Antibody Fv variants against Halococcus morrhuae NusA

The target was the probable transcription termination protein NusA from Halococcus morrhuae.

Target sequence (residues cited without a prefix): MRVTLSDTALRHIALFEDVTGASAVDCLVDDDRVCFLVATGEMSDAIGPDGTTVEQVEERLDKRVSLVENADTAELFVANALAPAVVHNVTISENASTVAYAEVDRADTGVAIGRDGETIETARRLAERQFDIDDIELA

Starting Fv (heavy chain H: and light chain L:, each numbered sequentially): VH: EVQLVQSGAEVKKPGSSVKVSCKASGYTFSRYNIGWVRQAPGQGLEWMGYIIPSLGTTRYAQKFQGRVTITADESTTTAYMELSGLTSDDTAVYYCAREYAGSGFDYWGQGTTVTVSS VL: EIVLTQSPDFQSVTPKEKVTITCRASQEIGYYLHWYQQKPDQPPKLLIKYAYDSISGVPSRFSGSGSGTDFTLTINGLEAEDAGTYYCQQSEETPYTFGPGTKVDIK

In silico complex, binder last:
């Protein structure tokens, strides 16, 4: 495992897997929200019919839950982390630092940033943990 | 069949140490935490700490910090709890138990009675 | 550290009647609350996990409810073999803590 999981993250993952039947490979825990990095191909199990399964996870944790689908490449990973925003392209630049430039559909810039910037910040944290990406910039 | 089998009863003098073993079988040892819970005569349950065998990470209750050491040996699927500086207040039954990270302790050892007397 | 309290300390109950045991946490623990039964000279036995999830092999007369800080274990139709001491335990954060226990006797 490339990332280190805290005790709290392990407990949240265990609950998530018990409720959803999907696997999580990472978990970001904040005071009022939790984000699960879901194994590739398992998002529909995690969400459930009309979102009812992920709503059960939210109820049990008493926190808002967001889900990101894992990917094998940095480019697809960043695009997944900004979902449901439409991402046309992702370019990785490696100079003094590694920066992902995500070309987001103009209509979806607000979706990619998210409420109080939560989506873009979550994407940055996961990309750093999984791919050593230092930042994500919307283009 | 999941089993946790503990070492036998011990009688100890104040100031000494005790080391209790917990042999696990019937499941993948590294997938579950092993916790240690004690119960003084006529008293309730007291969590002492646990180990995450896959990480070697331990957490201890503040009351036992500095006196308790929990270890695990994956090759023998055995966990250990060592408590030092024993006093009569440490007389209790000591249990090991497994949990899938925070999901409740679903299997317990039979308990090990430790008596501390002069 | 999260303190759990239980009420009542003791109940003597006629068979077939309903038993209600409450557990209160000193802070929010969501659904990270588990219930155990302990009979004399035996290790505890897990009855309910995550406040209300059933455990295989545990009779359906046992159920749990609640969230956050207030939790309830219910035995709907007490049987003679249900006599024992019942503990709640939180796993929201370490150190894990147990409630002080509720002893249930058969009248």
């Amino acid at each position: 495992m490339r990332v280190t999981l805290s005790d709290t993250a392990l407990r949240h993952i265990a609950l998530f897997e018990d409720v959803t039947g999907a696997s999580a490979v990472d978990c970001l825990v904040d005071d009022d929200r939790v984000c699960f990095l879901v194994a590739t191909g398992e998002m529909s199990d995690a969400i459930g019919p009309d979102g009812t399964t992920v709503e059960q996870v939210e109820e049990r944790l008493d926190k808002r839950v967001s889900l990101v689908e894992n990917a094998d490449t940095a480019e697809l990973f960043v695009a997944n982390a900004l979902a449901p925003a439409v991402v046309h392209n992702v370019t990785i630049s490696e100079n003094a630092s590694t920066v992902a430039y995500a070309e987001v559909d103009r209509a979806d810039t607000g979706v990619a940033i998210g409420r109080d910037g939560e989506t873009i910040e979550t994407a940055r944290r996961l990309a750093e943990r999984q791919f050593d990406i230092d930042d994500i910039e919307l283009a | 069949e999941v089993q946790l089998v503990q070492s036998g009863a011990e009688v100890k003098k104040p100031g000494s140490s005790v080391k209790v073993s917990c042999k696990a079988s019937g499941y993948t040892f590294s997938r579950y935490n092993i916790g240690w819970v004690r119960q003084a005569p006529g008293q309730g349950l007291e969590w002492m700490g646990y180990i995450i065998p896959s990480l070697g990470t331990t957490r201890y209750a503040q009351k036992f910090q500095g006196r308790v050491t929990i270890t695990a040996d994956e090759s023998t699927t055995t966990a250990y709890m060592e408590l030092s500086g024993l006093t009569s207040d440490d007389t209790a039954v000591y249990y090991c138990a497994r949990e899938y990270a925070g999901s409740g302790f679903d299997y317990w050892g039979q308990g090990t009675t430790v008596t501390v007397s002069s | 550290e999260i303190v759990l309290t239980q009420s009542p300390d003791f109940q003597s109950v006629t068979p077939k009647e309903k038993v209600t045991i409450t557990c209160r946490a000193s802070q929010e623990i969501g659904y990270y609350l588990h219930w155990y039964q302990q009979k004399p000279d035996q290790p505890p036995k897990l009855l309910i996990k995550y406040a209300y999830d059933s455990i295989s092999g545990v009779p359906s007369r046992f159920s749990g409810s609640g969230s956050g800080t207030d939790f309830t274990l219910t035995i709907n139709g007490l049987e003679a073999e249900d006599a024992g001491t019942y503990y709640c335990q939180q796993s929201e954060e370490t150190p894990y803590t147990f409630g002080p226990g509720t002893k249930v006797d058969i009248k």

All structures and effects on binding were computed from a model of the interface, not measured.

The first mutant combined L:Y31R and L:Y52S. L:Y31 had rested against target E59 and R60, sharing a backbone hydrogen bond with R60, while L:Y52 had packed against and hydrogen-bonded to R60. With these replacements, the complex was predicted to form about as readily, so the starting Fv remained the running best. L:R31 kept the backbone bond but put a positive charge beside R60, L:S52 made no lasting contact, and H:I52 reached target L10. That added packing may have offset the losses.

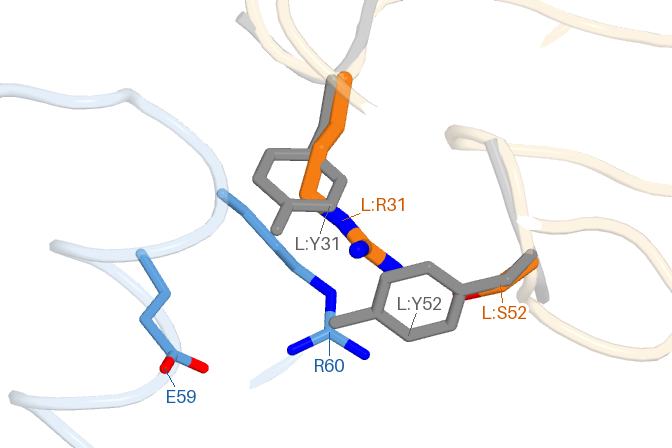
L:Y31R and L:Y52S near target E59 and R60, with old side chains gray, new ones orange and target residues blue. In every panel, a dashed line is a polar contact in that particular model; the description keeps to bonds found in a majority of the models.

The second mutant paired L:Y52D with L:E92Y. L:Y52 had lain against target R60, and L:E92 had hydrogen-bonded to R11 through its own backbone. With both in place, predicted binding was far stronger, and this became the running best. L:D52 formed a salt bridge with R60, L:Y92 kept the backbone bond, and H:I52 settled against target D7 and L10. Pairing an acid with R60 was a plausible source of the gain, although neither replacement was tested alone.

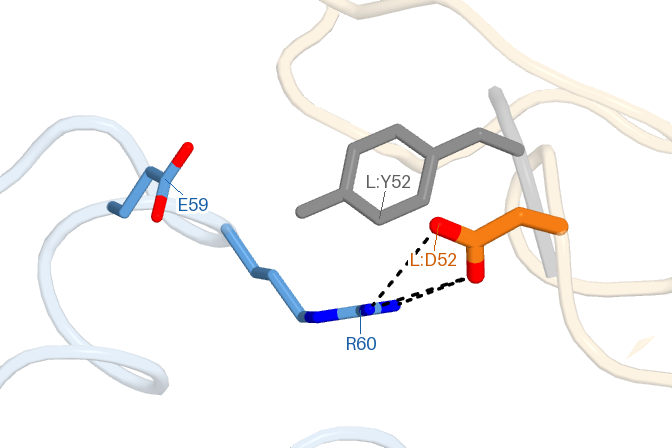
L:Y52D with target E59 and R60.

Next came L:Y32H and L:Y92E. L:Y32 had nestled among the target's helical residues R11, H12, L15 and L61, hydrogen-bonding to H12, while the L:Y92 backbone had bonded to R11. The Fv was expected to bind far worse, and the pair was dropped. The model could not place it reliably on the target. Since glutamate at L:92 had been tolerated earlier, suspicion fell on the smaller, more polar histidine, which might fill the leucine-lined site poorly.

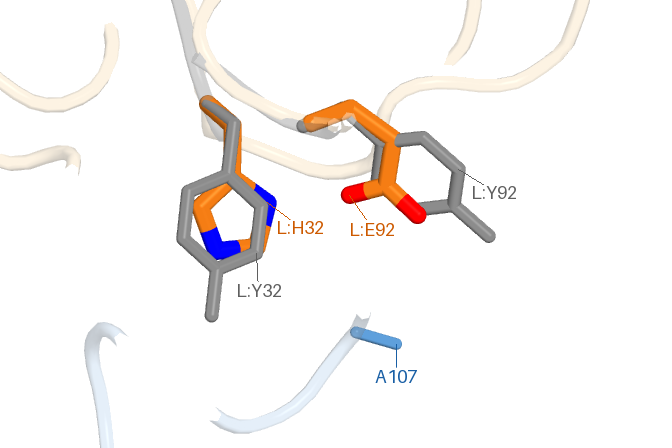
L:Y32H and L:Y92E with target A107, the previous binder superimposed on the new pose.

L:E28R changed a CDR-L1 glutamate that had sat close to the acidic target loop residue D62. In this mutant, modelled recognition of the target was greatly improved, making it the running best. L:R28 formed a salt bridge with D62. The gain belonged to this single replacement, most likely because it turned repulsion into attraction.

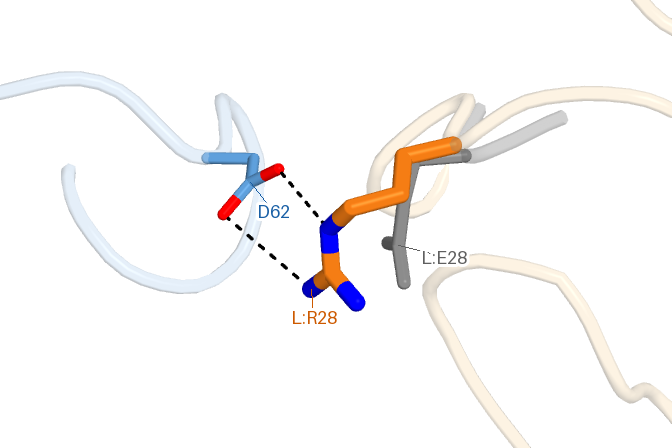
L:E28R with target D62.

L:Y31S and L:D53K were made together. L:Y31 had packed against and hydrogen-bonded to target E59 and R60, and L:D53 had formed a salt bridge with R60 while lying near the like-charged D18. The pair rendered the Fv slightly stickier in the prediction and was carried forward. L:S31 retained the backbone bond and packing with R60, while L:K53 paired with D18 but lay near R60. Position L:53 thus traded one attraction and repulsion for their opposites, which may explain the small net effect.

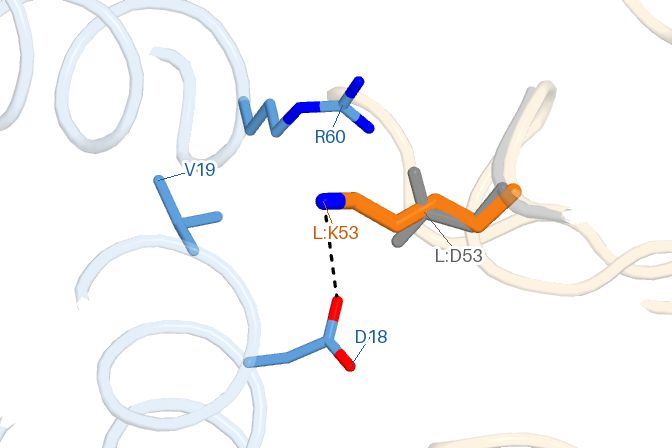
L:D53K with target D18, V19 and R60.

Another mutant carried H:A101W and L:K53S. H:A101 in CDR-H3 had touched target L10 and R11, and L:K53 had paired with D18. The complex was computed to form about as readily, and the running best stood. H:W101 extended to D7, and L:Y32 gained a bond to the backbone of target H12. However, L:S53 only grazed D18 and R60, and H:I52 and H:R59 lost their packing. The gains and losses appeared to cancel.

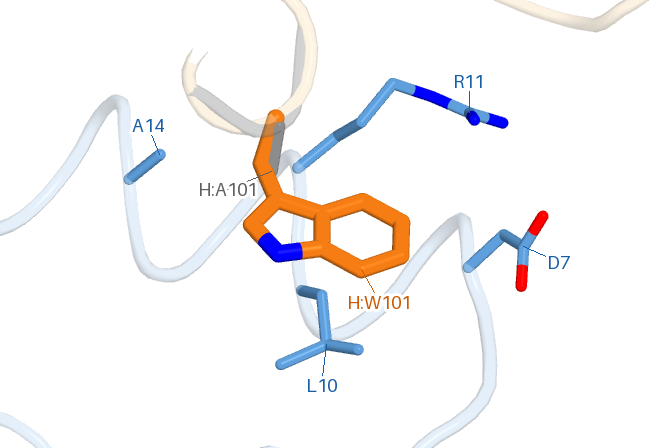
H:A101W with target D7, L10, R11 and A14.

H:T57H was combined with L:S31W. H:T57 had made no stable contact, whereas L:S31 had lain against target R60. With these in place, predicted binding was far weaker, and neither was kept. H:H57 scarcely reached D7, and L:W31 kept the R60 contacts while adding a bond to the E59 backbone. Elsewhere, H:Y50 lost its hydrogen bond to R11, and H:I52 came away from D7 and L10. One or both of the larger side chains may have shifted the heavy chain on the target.

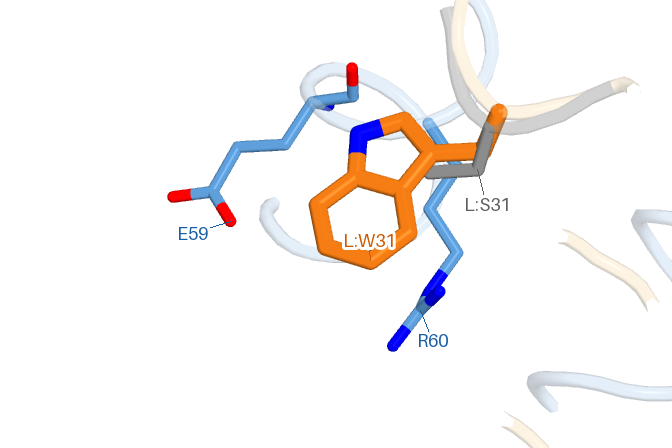
L:S31W with target E59 and R60.

L:Y50G replaced a CDR-L2 tyrosine whose ring had covered target L15 and D18 and whose backbone had bonded to R60. The Fv was predicted to bind far worse, so the tyrosine stayed. No trustworthy arrangement of the complex emerged. Glycine probably left that helical surface uncovered and may also have loosened the binder's loop.

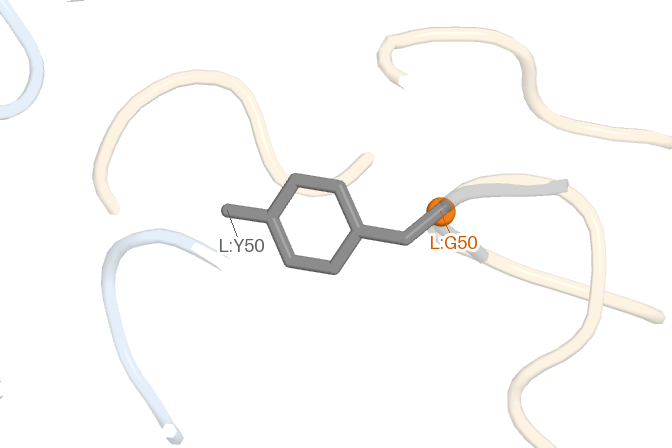
L:Y50G, with the previous binder superimposed on the new pose and no target residue near enough to draw.

H:T57L and H:R59N both altered CDR-H2. H:T57 had lacked a steady partner, while H:R59 had packed against target D7 and formed a salt bridge with it. Modelled recognition was about equal to that of the running best, which was retained. H:L57 found no partner either, and H:N59 merely brushed D7. H:I52 lost target L10 and H:A101 lost R11, but H:L55 gained packing against target L5 and L10. This hydrophobic contact may have made up for the missing salt bridge.

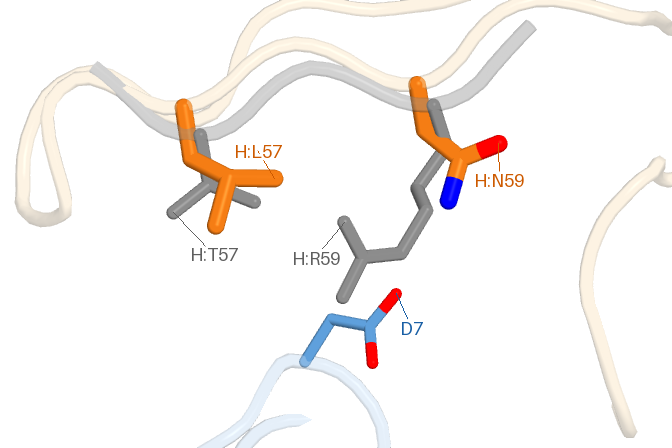
H:R59N and H:T57L with target D7.

H:T57R and H:A101Y replaced the same unengaged threonine and the alanine that had touched target L10 and R11. Together they made the Fv slightly stickier in the model, giving a new running best. H:R57 formed a salt bridge with D7 and a hydrogen bond to the target's L5 backbone, H:Y101 packed against L10 and R11, and L:Y32 gained a bond to the H12 backbone. Arginine's length and charge seemed to suit D7, which threonine, histidine and leucine had hardly reached, if at all. Loss of the H:I52 packing and of the hydrogen bond from H:Y100 to E17 may have limited the pair's benefit.

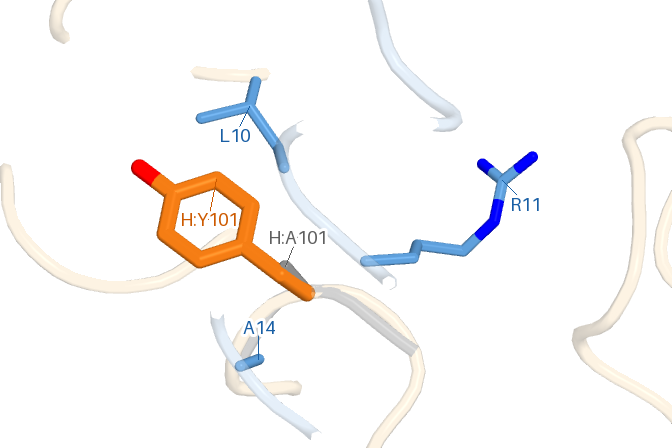
H:A101Y with target L10, R11 and A14.

L:D52W and L:K53E changed residues that had formed salt bridges with target R60 and D18, respectively. The complex was expected to form about as readily, and the pair was not adopted. L:W52 leaned on R60, L:E53 took over the R60 salt bridge while sitting near the like-charged D18, and H:Y101 lost contact with R11. R60 still had an acidic partner, which perhaps preserved the balance.

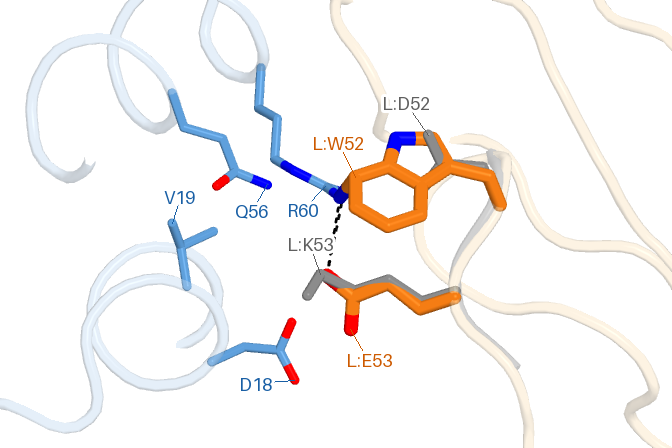
L:K53E and L:D52W with target D18, V19, Q56 and R60.

H:Y101A was paired with L:K49Y. H:Y101 had rested on target L10 and R11, and the framework residue L:K49 had formed a salt bridge with D18. With both in place, computed binding was far weaker, leaving the running best unchanged. The Fv's position was too uncertain to assign contacts. Alanine had served at H:101 before, so losing the lysine's charge pair was the likelier cause, though it was not isolated.

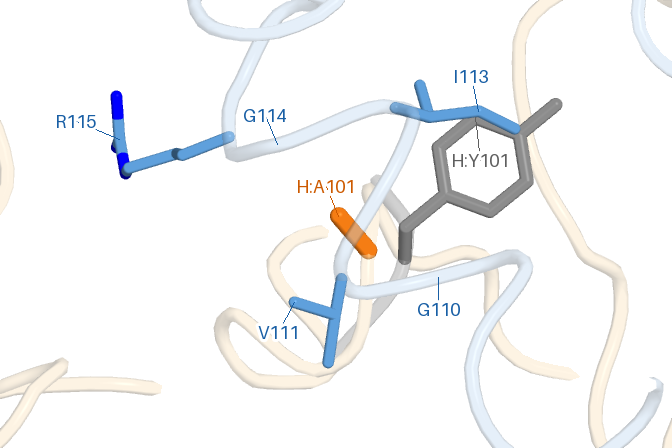
H:Y101A with target G110, V111, I113, G114 and R115, the previous binder superimposed on the new pose.

H:Y50N and L:E93Y followed. H:Y50 had hydrogen-bonded to target D7 and R11, while L:E93 had only skimmed R11. The Fv was predicted to bind far worse, and the mutant was set aside. The model settled on no dependable binding mode. Asparagine was probably too short to reproduce the tyrosine's bonds, but added bulk or lost charge at L:93 could also have contributed.

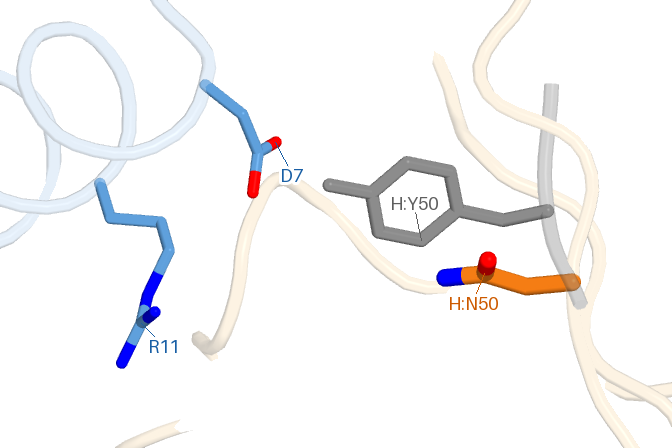
H:Y50N with target D7 and R11.

L:Y96E replaced a CDR-L3 tyrosine that had packed against target R11. Predicted recognition was poorer than in the running best, so the tyrosine was kept. L:E96 made no persistent contact despite its complementary charge. H:Y101 also lost R11, although H:Y100 regained its bond to E17 and L:K53 touched R60. An aromatic face apparently supported this arginine better than a carboxylate did.

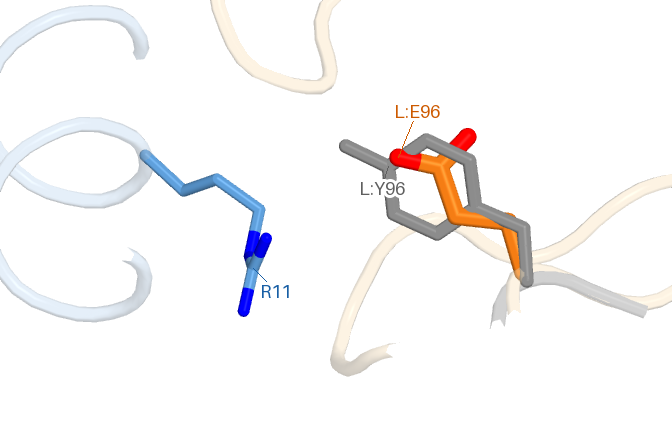
L:Y96E with target R11.

The best design overall carried H:T57R, H:A101Y, L:E28R, L:Y31S, L:Y52D, L:D53K and L:E92Y. Its interface was modelled with confidence, and it was predicted to bind far better than the starting Fv.

Final sequence: VH: EVQLVQSGAEVKKPGSSVKVSCKASGYTFSRYNIGWVRQAPGQGLEWMGYIIPSLGRTRYAQKFQGRVTITADESTTTAYMELSGLTSDDTAVYYCAREYYGSGFDYWGQGTTVTVSS VL: EIVLTQSPDFQSVTPKEKVTITCRASQRIGSYLHWYQQKPDQPPKLLIKYADKSISGVPSRFSGSGSGTDFTLTINGLEAEDAGTYYCQQSYETPYTFGPGTKVDIK

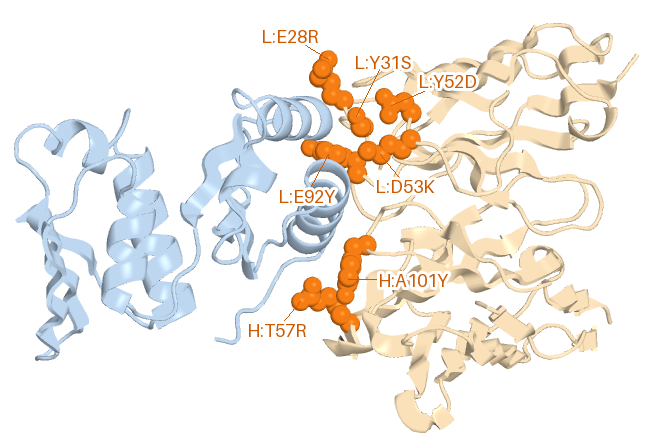
The whole final complex, with the target pale blue, the binder pale orange and side chains that differ from the start as orange spheres.

The predictions favored tyrosines against the target helix spanning D7 to D18. The clearest cases were L:Y50 over L15 and D18, and L:Y96 against R11. Paired replacements suggested the same for L:Y32 around H12 and for H:Y50 at D7 and R11. Around this core, they favored complementary charges, most clearly arginine at L:28 for D62. Evidence from pairs also pointed to lysine at L:49 for D18, an acid at L:52 or L:53 for R60 and, more weakly, arginine at H:57 for D7.

L:31 and L:92 kept their backbone hydrogen bonds across different side chains, and H:101 accepted alanine or an aromatic ring. L:53, lying between D18 and R60, tolerated either charge. The predictions argued against exchanging the core tyrosines for small or more polar residues, against an acid facing D62 and, less certainly, against tryptophan at L:31 or histidine at H:57, which were tested only together.